Interviewer: Which surface of the target does the binder cover?

Designer: A patch of helices, strands and loops on CadC, the cadmium resistance transcriptional regulatory protein of Listeria monocytogenes. Every structure and every change in binding here is a prediction, not a measurement.

Interviewer: The target sequence is: MTVDICEITCIDEEKVKRVKTGLETVEVTTISQIFKILSDETRVKIVYALLTENELCVCDLANIVEATVAATSHHLRFLKKQGIANYRKDGKLVYYSLANERVRDRIKLILLNFEGVGV

The starting minibinder, 72 residues long, is: NFPNGSLSEEDYEMVLAHLDMFPVTDEVRELLQEYIRRAGLSADRLEELIEEAAKRRMTVAQVRARYEEMLQ

Here is the predicted structure of the unmutated complex.
Amino acid sequence: MTVDICEITCIDEEKVKRVKTGLETVEVTTISQIFKILSDETRVKIVYALLTENELCVCDLANIVEATVAATSHHLRFLKKQGIANYRKDGKLVYYSLANERVRDRIKLILLNFEGVGV
Amino acid sequence: NFPNGSLSEEDYEMVLAHLDMFPVTDEVRELLQEYIRRAGLSADRLEELIEEAAKRRMTVAQVRARYEEMLQ
């Protein structure tokens, strides 16, 4: 064993192999993308609102986040393109919701386990 | 993509849905629909224009002038 701690030989090859095998079943890229999407405070508020109320008119979402409809729609369009939100029209009103139960469960896990702790 | 516009099909549909929410005159609505079809403004800027046009009850001339300003 040389001074090359930074060029590390596996110390416990079986642990390494087990973790690497486990990583193949983890949606690492998807998880990373979700946190990047939620790194904006306004988007967190939108997603929290949609988790709480199932669906909301874009005008009500704008009121909740205290922004214009256009500014709020910008975030919703981004969430739609990322597969986080969907919308439907009912007459002239546009309603947004979380895209599906899988997205809903992931968001719920992330947001509701942040019980006011710094992380 | 639409033959007459730069917006993706999804963005086009979303901006049209946005326009439907706002009360504008028929003449202004037709002009805004034309601007949505053109390759000129992003979806964000089009939605800003729509909201402004409705909130300020803009005439066709005012919407046209504002659109030209936003292109610059």

Each variant is built on and compared with the template, the best design so far. The start has no reliable placement on CadC, so its contacts are unknown. True or false: M14F in binder helix 1 with A43I in helix 3 weakens binding.

Designer: False; predicted binding is about the same. These hydrophobic replacements leave the placement uncertain, and the start remains the template.

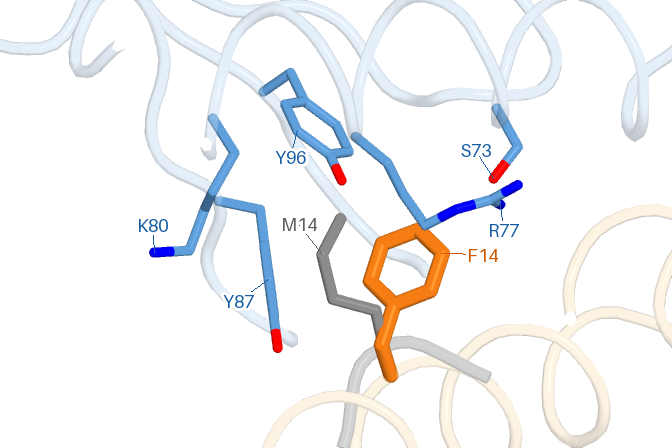
M14F with target S73, R77, K80, Y87 and Y96, showing the old side chain in gray, the new in orange and target residues in blue. These views use one predicted model apiece and draw its polar contacts as dashes; the text counts only contacts that most of the models share.

Interviewer: What do M21Q in helix 1 and E47L in helix 3 do to affinity?

Designer: They lower predicted affinity and are dropped. One adds polarity and the other removes a charge, but without a dependable pose, contacts cannot explain the loss.

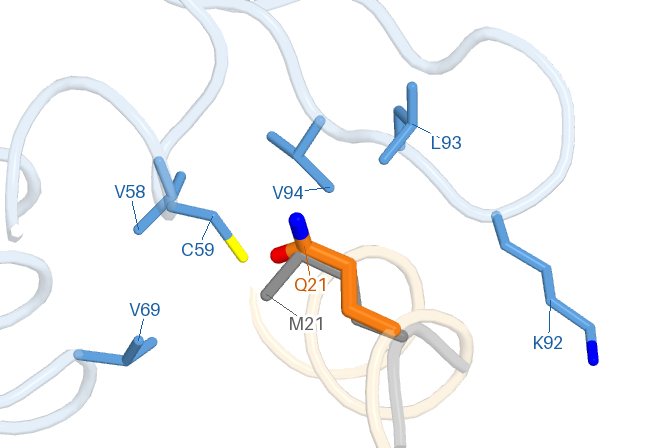
M21Q with target V58, C59, V69, K92 and V94.

Interviewer: Do M14F, V15A and A17M, all in helix 1, sacrifice binding strength?

Designer: Yes, predicted strength falls, so the template stays. The binder's position remains unresolved, as does the cause.

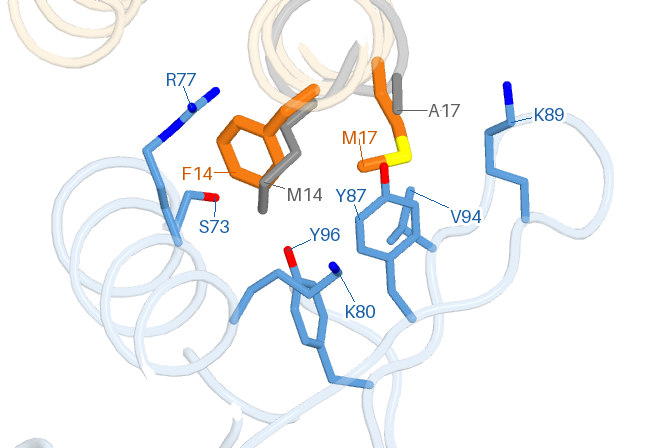
M14F and A17M with target R77, K80, Y87, K89 and V94.

Interviewer: True or false: with A43W, E47Y and E51M in helix 3, the binder falls behind the template.

Designer: True, it is predicted to bind less well. Adding bulk and removing two acids yields no trustworthy interface to interpret.

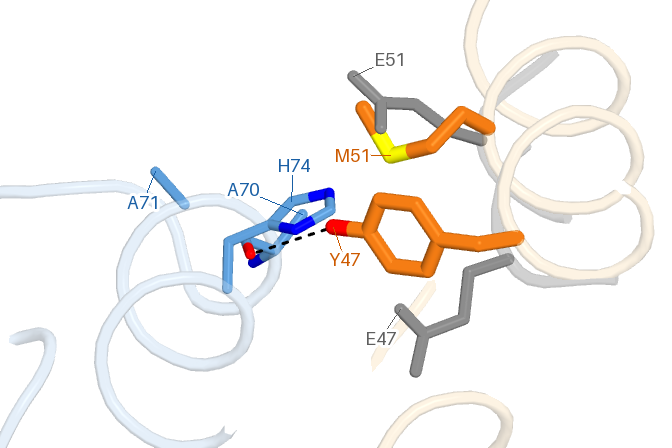
E47Y and E51M with target A70, A71 and H74, the old binder overlaid on the new pose.

Interviewer: How do E13W and M14V in helix 1, plus E51L in helix 3, affect affinity?

Designer: Computed affinity drops, again without reliable contacts to say why. The start is still the template.

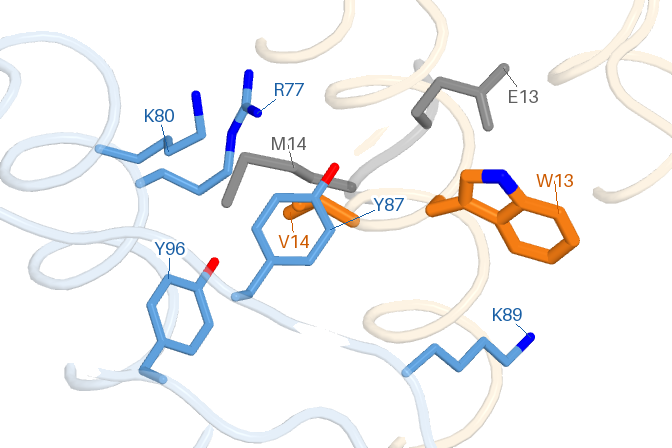
M14V and E13W with target R77, K80, Y87, K89 and Y96.

Interviewer: Does pairing M14F with H18F in helix 1 cost strength?

Designer: No, predicted strength improves, and this becomes the template. The binder now has a defined pose, with its F14 against target R77, K80, Y87 and Y96, and its F18 against target V69, A70 and S73. The rings probably cover nonpolar surface, including the carbon stems of arginine and lysine. M14F brings no gain in the earlier combinations, which suggests H18F or the pairing matters, but neither mutation is isolated.

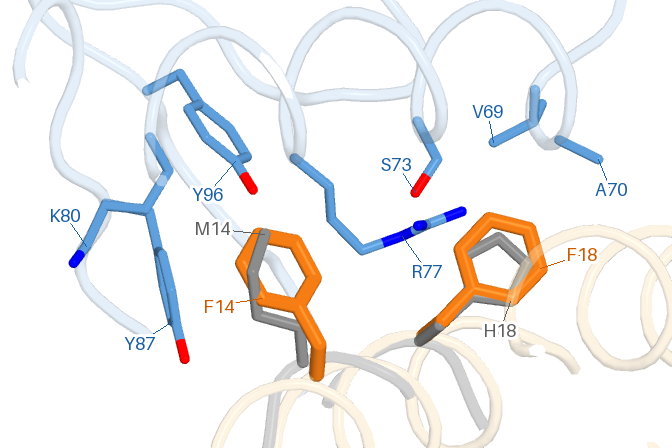
M14F and H18F with target V69, A70, S73, R77, K80 and Y87.

Interviewer: In this pose, binder D20 forms a salt bridge with target K89. Binder E47 touches target A70, hydrogen-bonds to S73 and pairs with R77. True or false: D20Y with E47Y weakens binding.

Designer: True, predicted binding is far weaker, and the variant is dropped. Its placement becomes uncertain, plausibly because neutral tyrosines cannot replace either salt bridge.

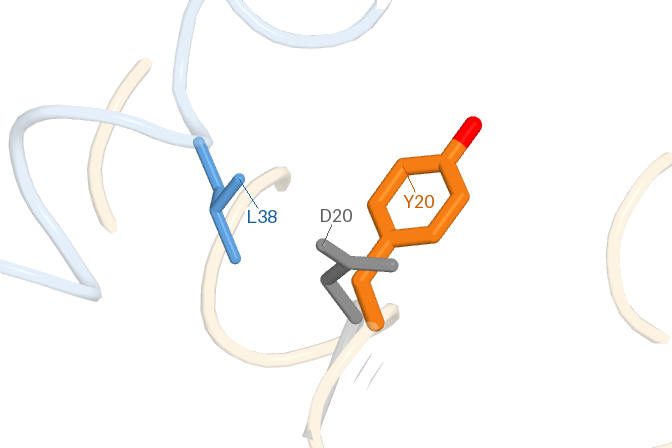
D20Y with target L38, the old binder overlaid on the new pose.

Interviewer: Binder A17 rests against target K89, while binder A43 just grazes target R77. What do A17M and A43I do to affinity?

Designer: They raise predicted affinity greatly, and both enter the template. M17 reaches target Y87, K89 and V94 on the strands, and I43 settles against R77. The larger side chains probably fill space that alanine leaves empty. Each also appears in an earlier variant that gains nothing, so their value may depend on an established pose or on each other.

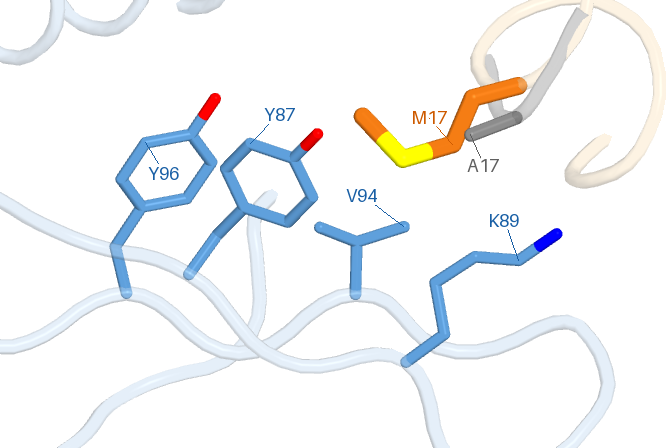
A17M with target Y87, K89, V94 and Y96.

Interviewer: Binder D11 in helix 1 makes a salt bridge with target K81, and binder F22, in a loop, lies against target V69. Do D11Y and F22L sacrifice strength?

Designer: Yes, a great deal in the prediction, so neither is kept. The pose is no longer dependable. Losing the charge pair, shrinking the cover over V69, or both could be responsible.

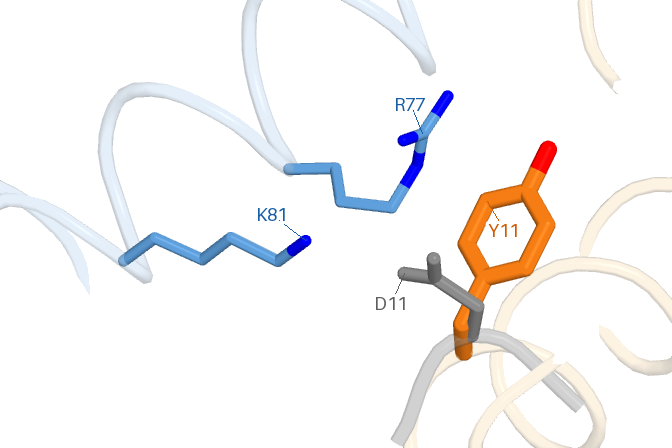
D11Y with target R77 and K81.

Interviewer: Binder F14 now contacts target R77, K80 and Y87. Binder E10 only brushes target K80 and K81, as binder E48 does A70. True or false: E10D, F14D and E48Q together weaken binding.

Designer: True, modelled binding is far poorer, and the template stands. D10 has no consistent contact, and Q48 still skims A70. D14 keeps R77 and forms a salt bridge with K80, but loses Y87. A charge pair seems a poor substitute for the ring's broad surface, although the other mutations may contribute.

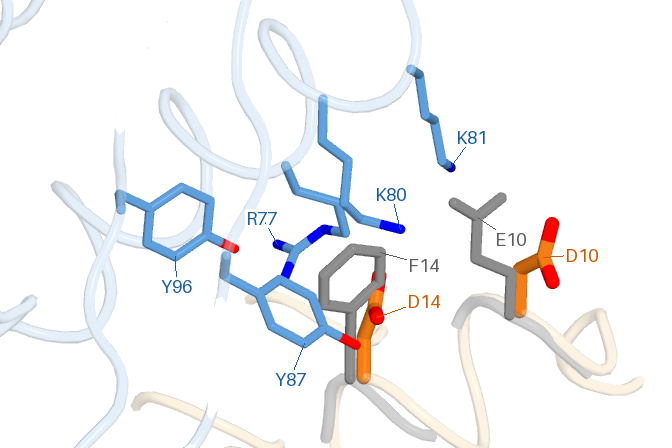
F14D and E10D with target R77, K80, K81, Y87 and Y96.

Interviewer: Binder E51 sits against target T68 and V69 and hydrogen-bonds to the backbone of V69 and A70. What happens to affinity with E51M, plus E10Q at that lightly touching position?

Designer: Predicted affinity falls steeply, and both are discarded. No reliable pose remains. Methionine cannot reproduce a carboxylate's hydrogen bonds to backbone amides, a likely reason, though E10Q is not ruled out.

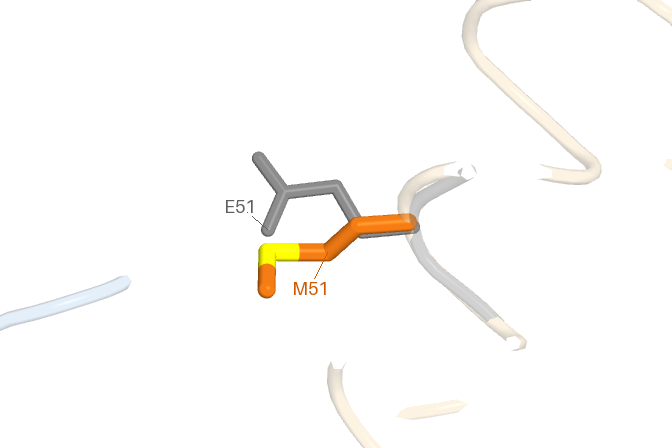
E51M, with the old binder overlaid on the new pose.

Interviewer: Binder P23 in a loop, R56 in helix 3 and M70 in helix 4 make no lasting contact with CadC. Do P23E, R56G and M70R cost strength?

Designer: No, predicted strength improves slightly, and all three join the template. E23 forms a salt bridge with target K92, while G56 and R70 still have no regular partner on the target. The bridge may explain the small gain, but its effect is not isolated.

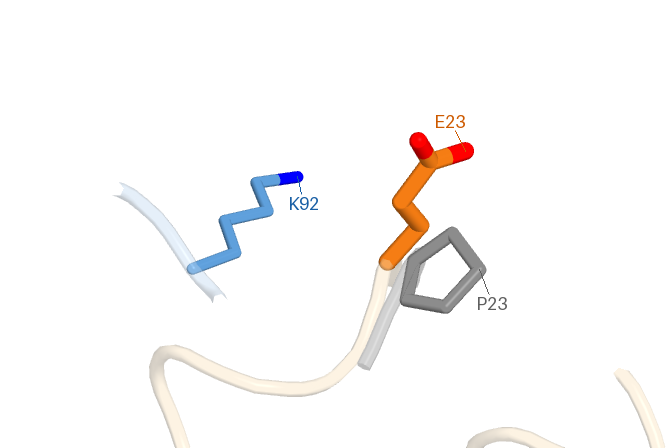
P23E with target K92.

Interviewer: Binder F14 lies against target R77, K80 and Y87, and binder M17 against Y87, K89 and V94. True or false: with F14Q and M17I, binding falls short of the template's.

Designer: True, by a wide predicted margin, so neither stays. Q14 retains R77 and Y87 but loses K80, and I17 touches only Y87. Elsewhere, binder E23 loses its bridge to K92, and binder E10 trades contact with K81 for a bridge to K80. Polar glutamine and shorter, branched isoleucine probably cover this surface less fully.

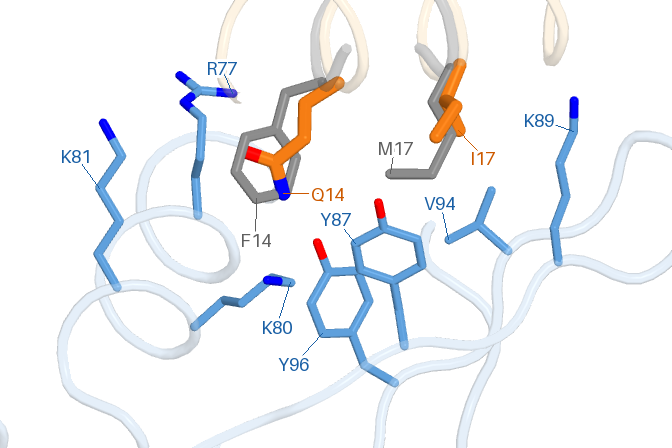
F14Q and M17I with target R77, K80, Y87, K89 and V94.

Interviewer: Take those same two residues along with binder F18, which covers target V69, A70 and S73. What do F14E, M17A and F18I do to affinity?

Designer: They lower computed affinity sharply, leaving the template unchanged. E14 touches R77 and Y87 and forms salt bridges with R77 and K80, but A17 reaches only K89, and I18 merely skims target V58, V69 and S73. Other contacts shift too: binder D11 and E23 lose their bridges, while E10 gains one. New charge pairs apparently cannot repay the loss of so much hydrophobic packing.

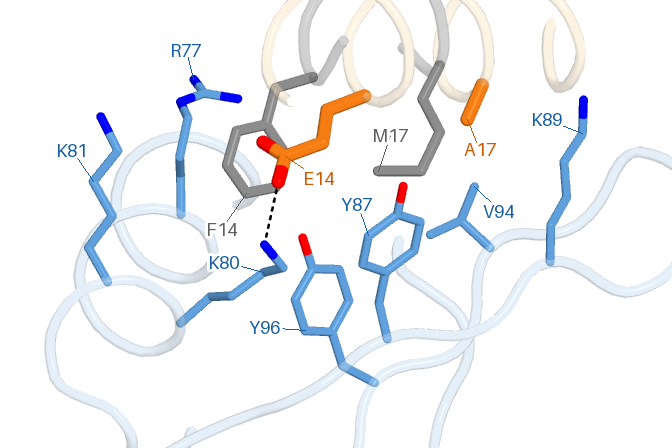
F14E and M17A with target R77, K80, Y87, K89 and V94.

Interviewer: Binder I43 leans on target R77, while binder E47 pairs with that arginine, hydrogen-bonds to S73 and touches A70. Do I43A and E47L sacrifice strength?

Designer: Yes, the predicted loss is large, and the variant is dropped. A43 hardly reaches R77, and L47 touches A70 and S73 without the hydrogen bond or salt bridge. Helix 1 contacts also rearrange, with binder F14 losing K80 and Y87 and binder M17 losing K89. This suggests that helix 3's hold around R77 helps position helix 1.

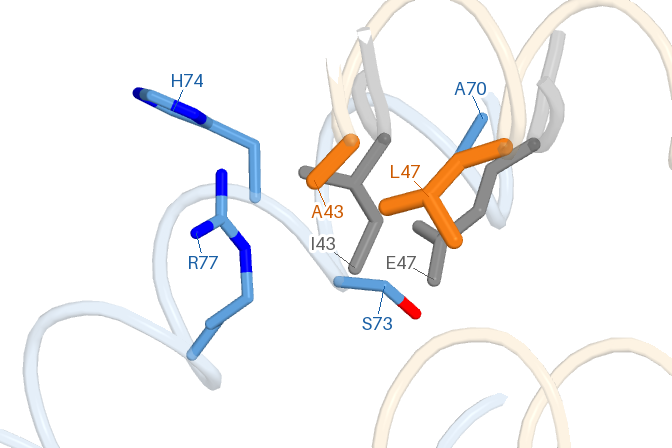
E47L and I43A with target A70, S73, H74 and R77.

Interviewer: Which design comes out best overall?

Designer: The one carrying M14F, A17M, H18F, P23E, A43I, R56G and M70R. It is predicted to bind far better than the start, with a confidently modelled interface.

Its sequence is: NFPNGSLSEEDYEFVLMFLDMFEVTDEVRELLQEYIRRAGLSIDRLEELIEEAAKGRMTVAQVRARYEERLQ

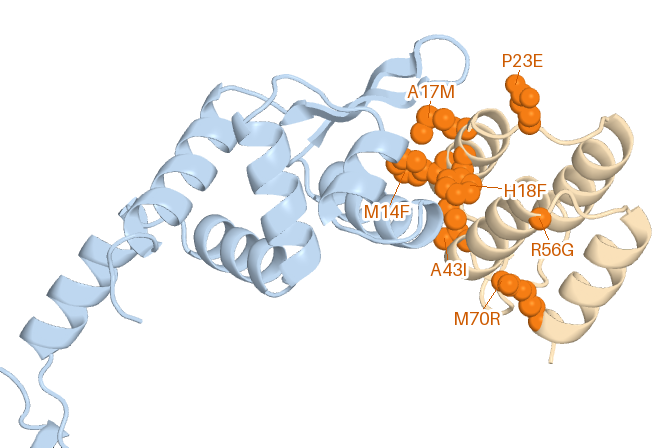
The whole final complex, with the target pale blue, the binder pale orange and side chains that differ from the start as orange spheres.

Interviewer: So what does CadC want from a binder?

Designer: The predictions favor large hydrophobic side chains along binder helix 1. That means an aromatic ring at 14 against target R77, K80 and Y87, another at 18 over target V69, A70 and S73, and a long, flexible methionine at 17 reaching the strands. Binder M21 and F22 extend this cover across target V58, V94 and V69.

On helix 3, they favor isoleucine at 43 against target R77, alongside acids with specific partners: binder D44 for target H74 and R77, E47 for S73 and R77, and E51 for the backbone of V69 and A70. Binder D11 and E23 add salt bridges to target K81 and K92, though E23 comes with only a slight gain.

Since the mutations come in groups, each position's share remains an inference. Still, the predictions argue against replacing the paired acids with hydrophobic or aromatic residues, shrinking the side chains at 17, 18, 22 or 43, and making 14 polar or acidic simply because the target nearby is positively charged.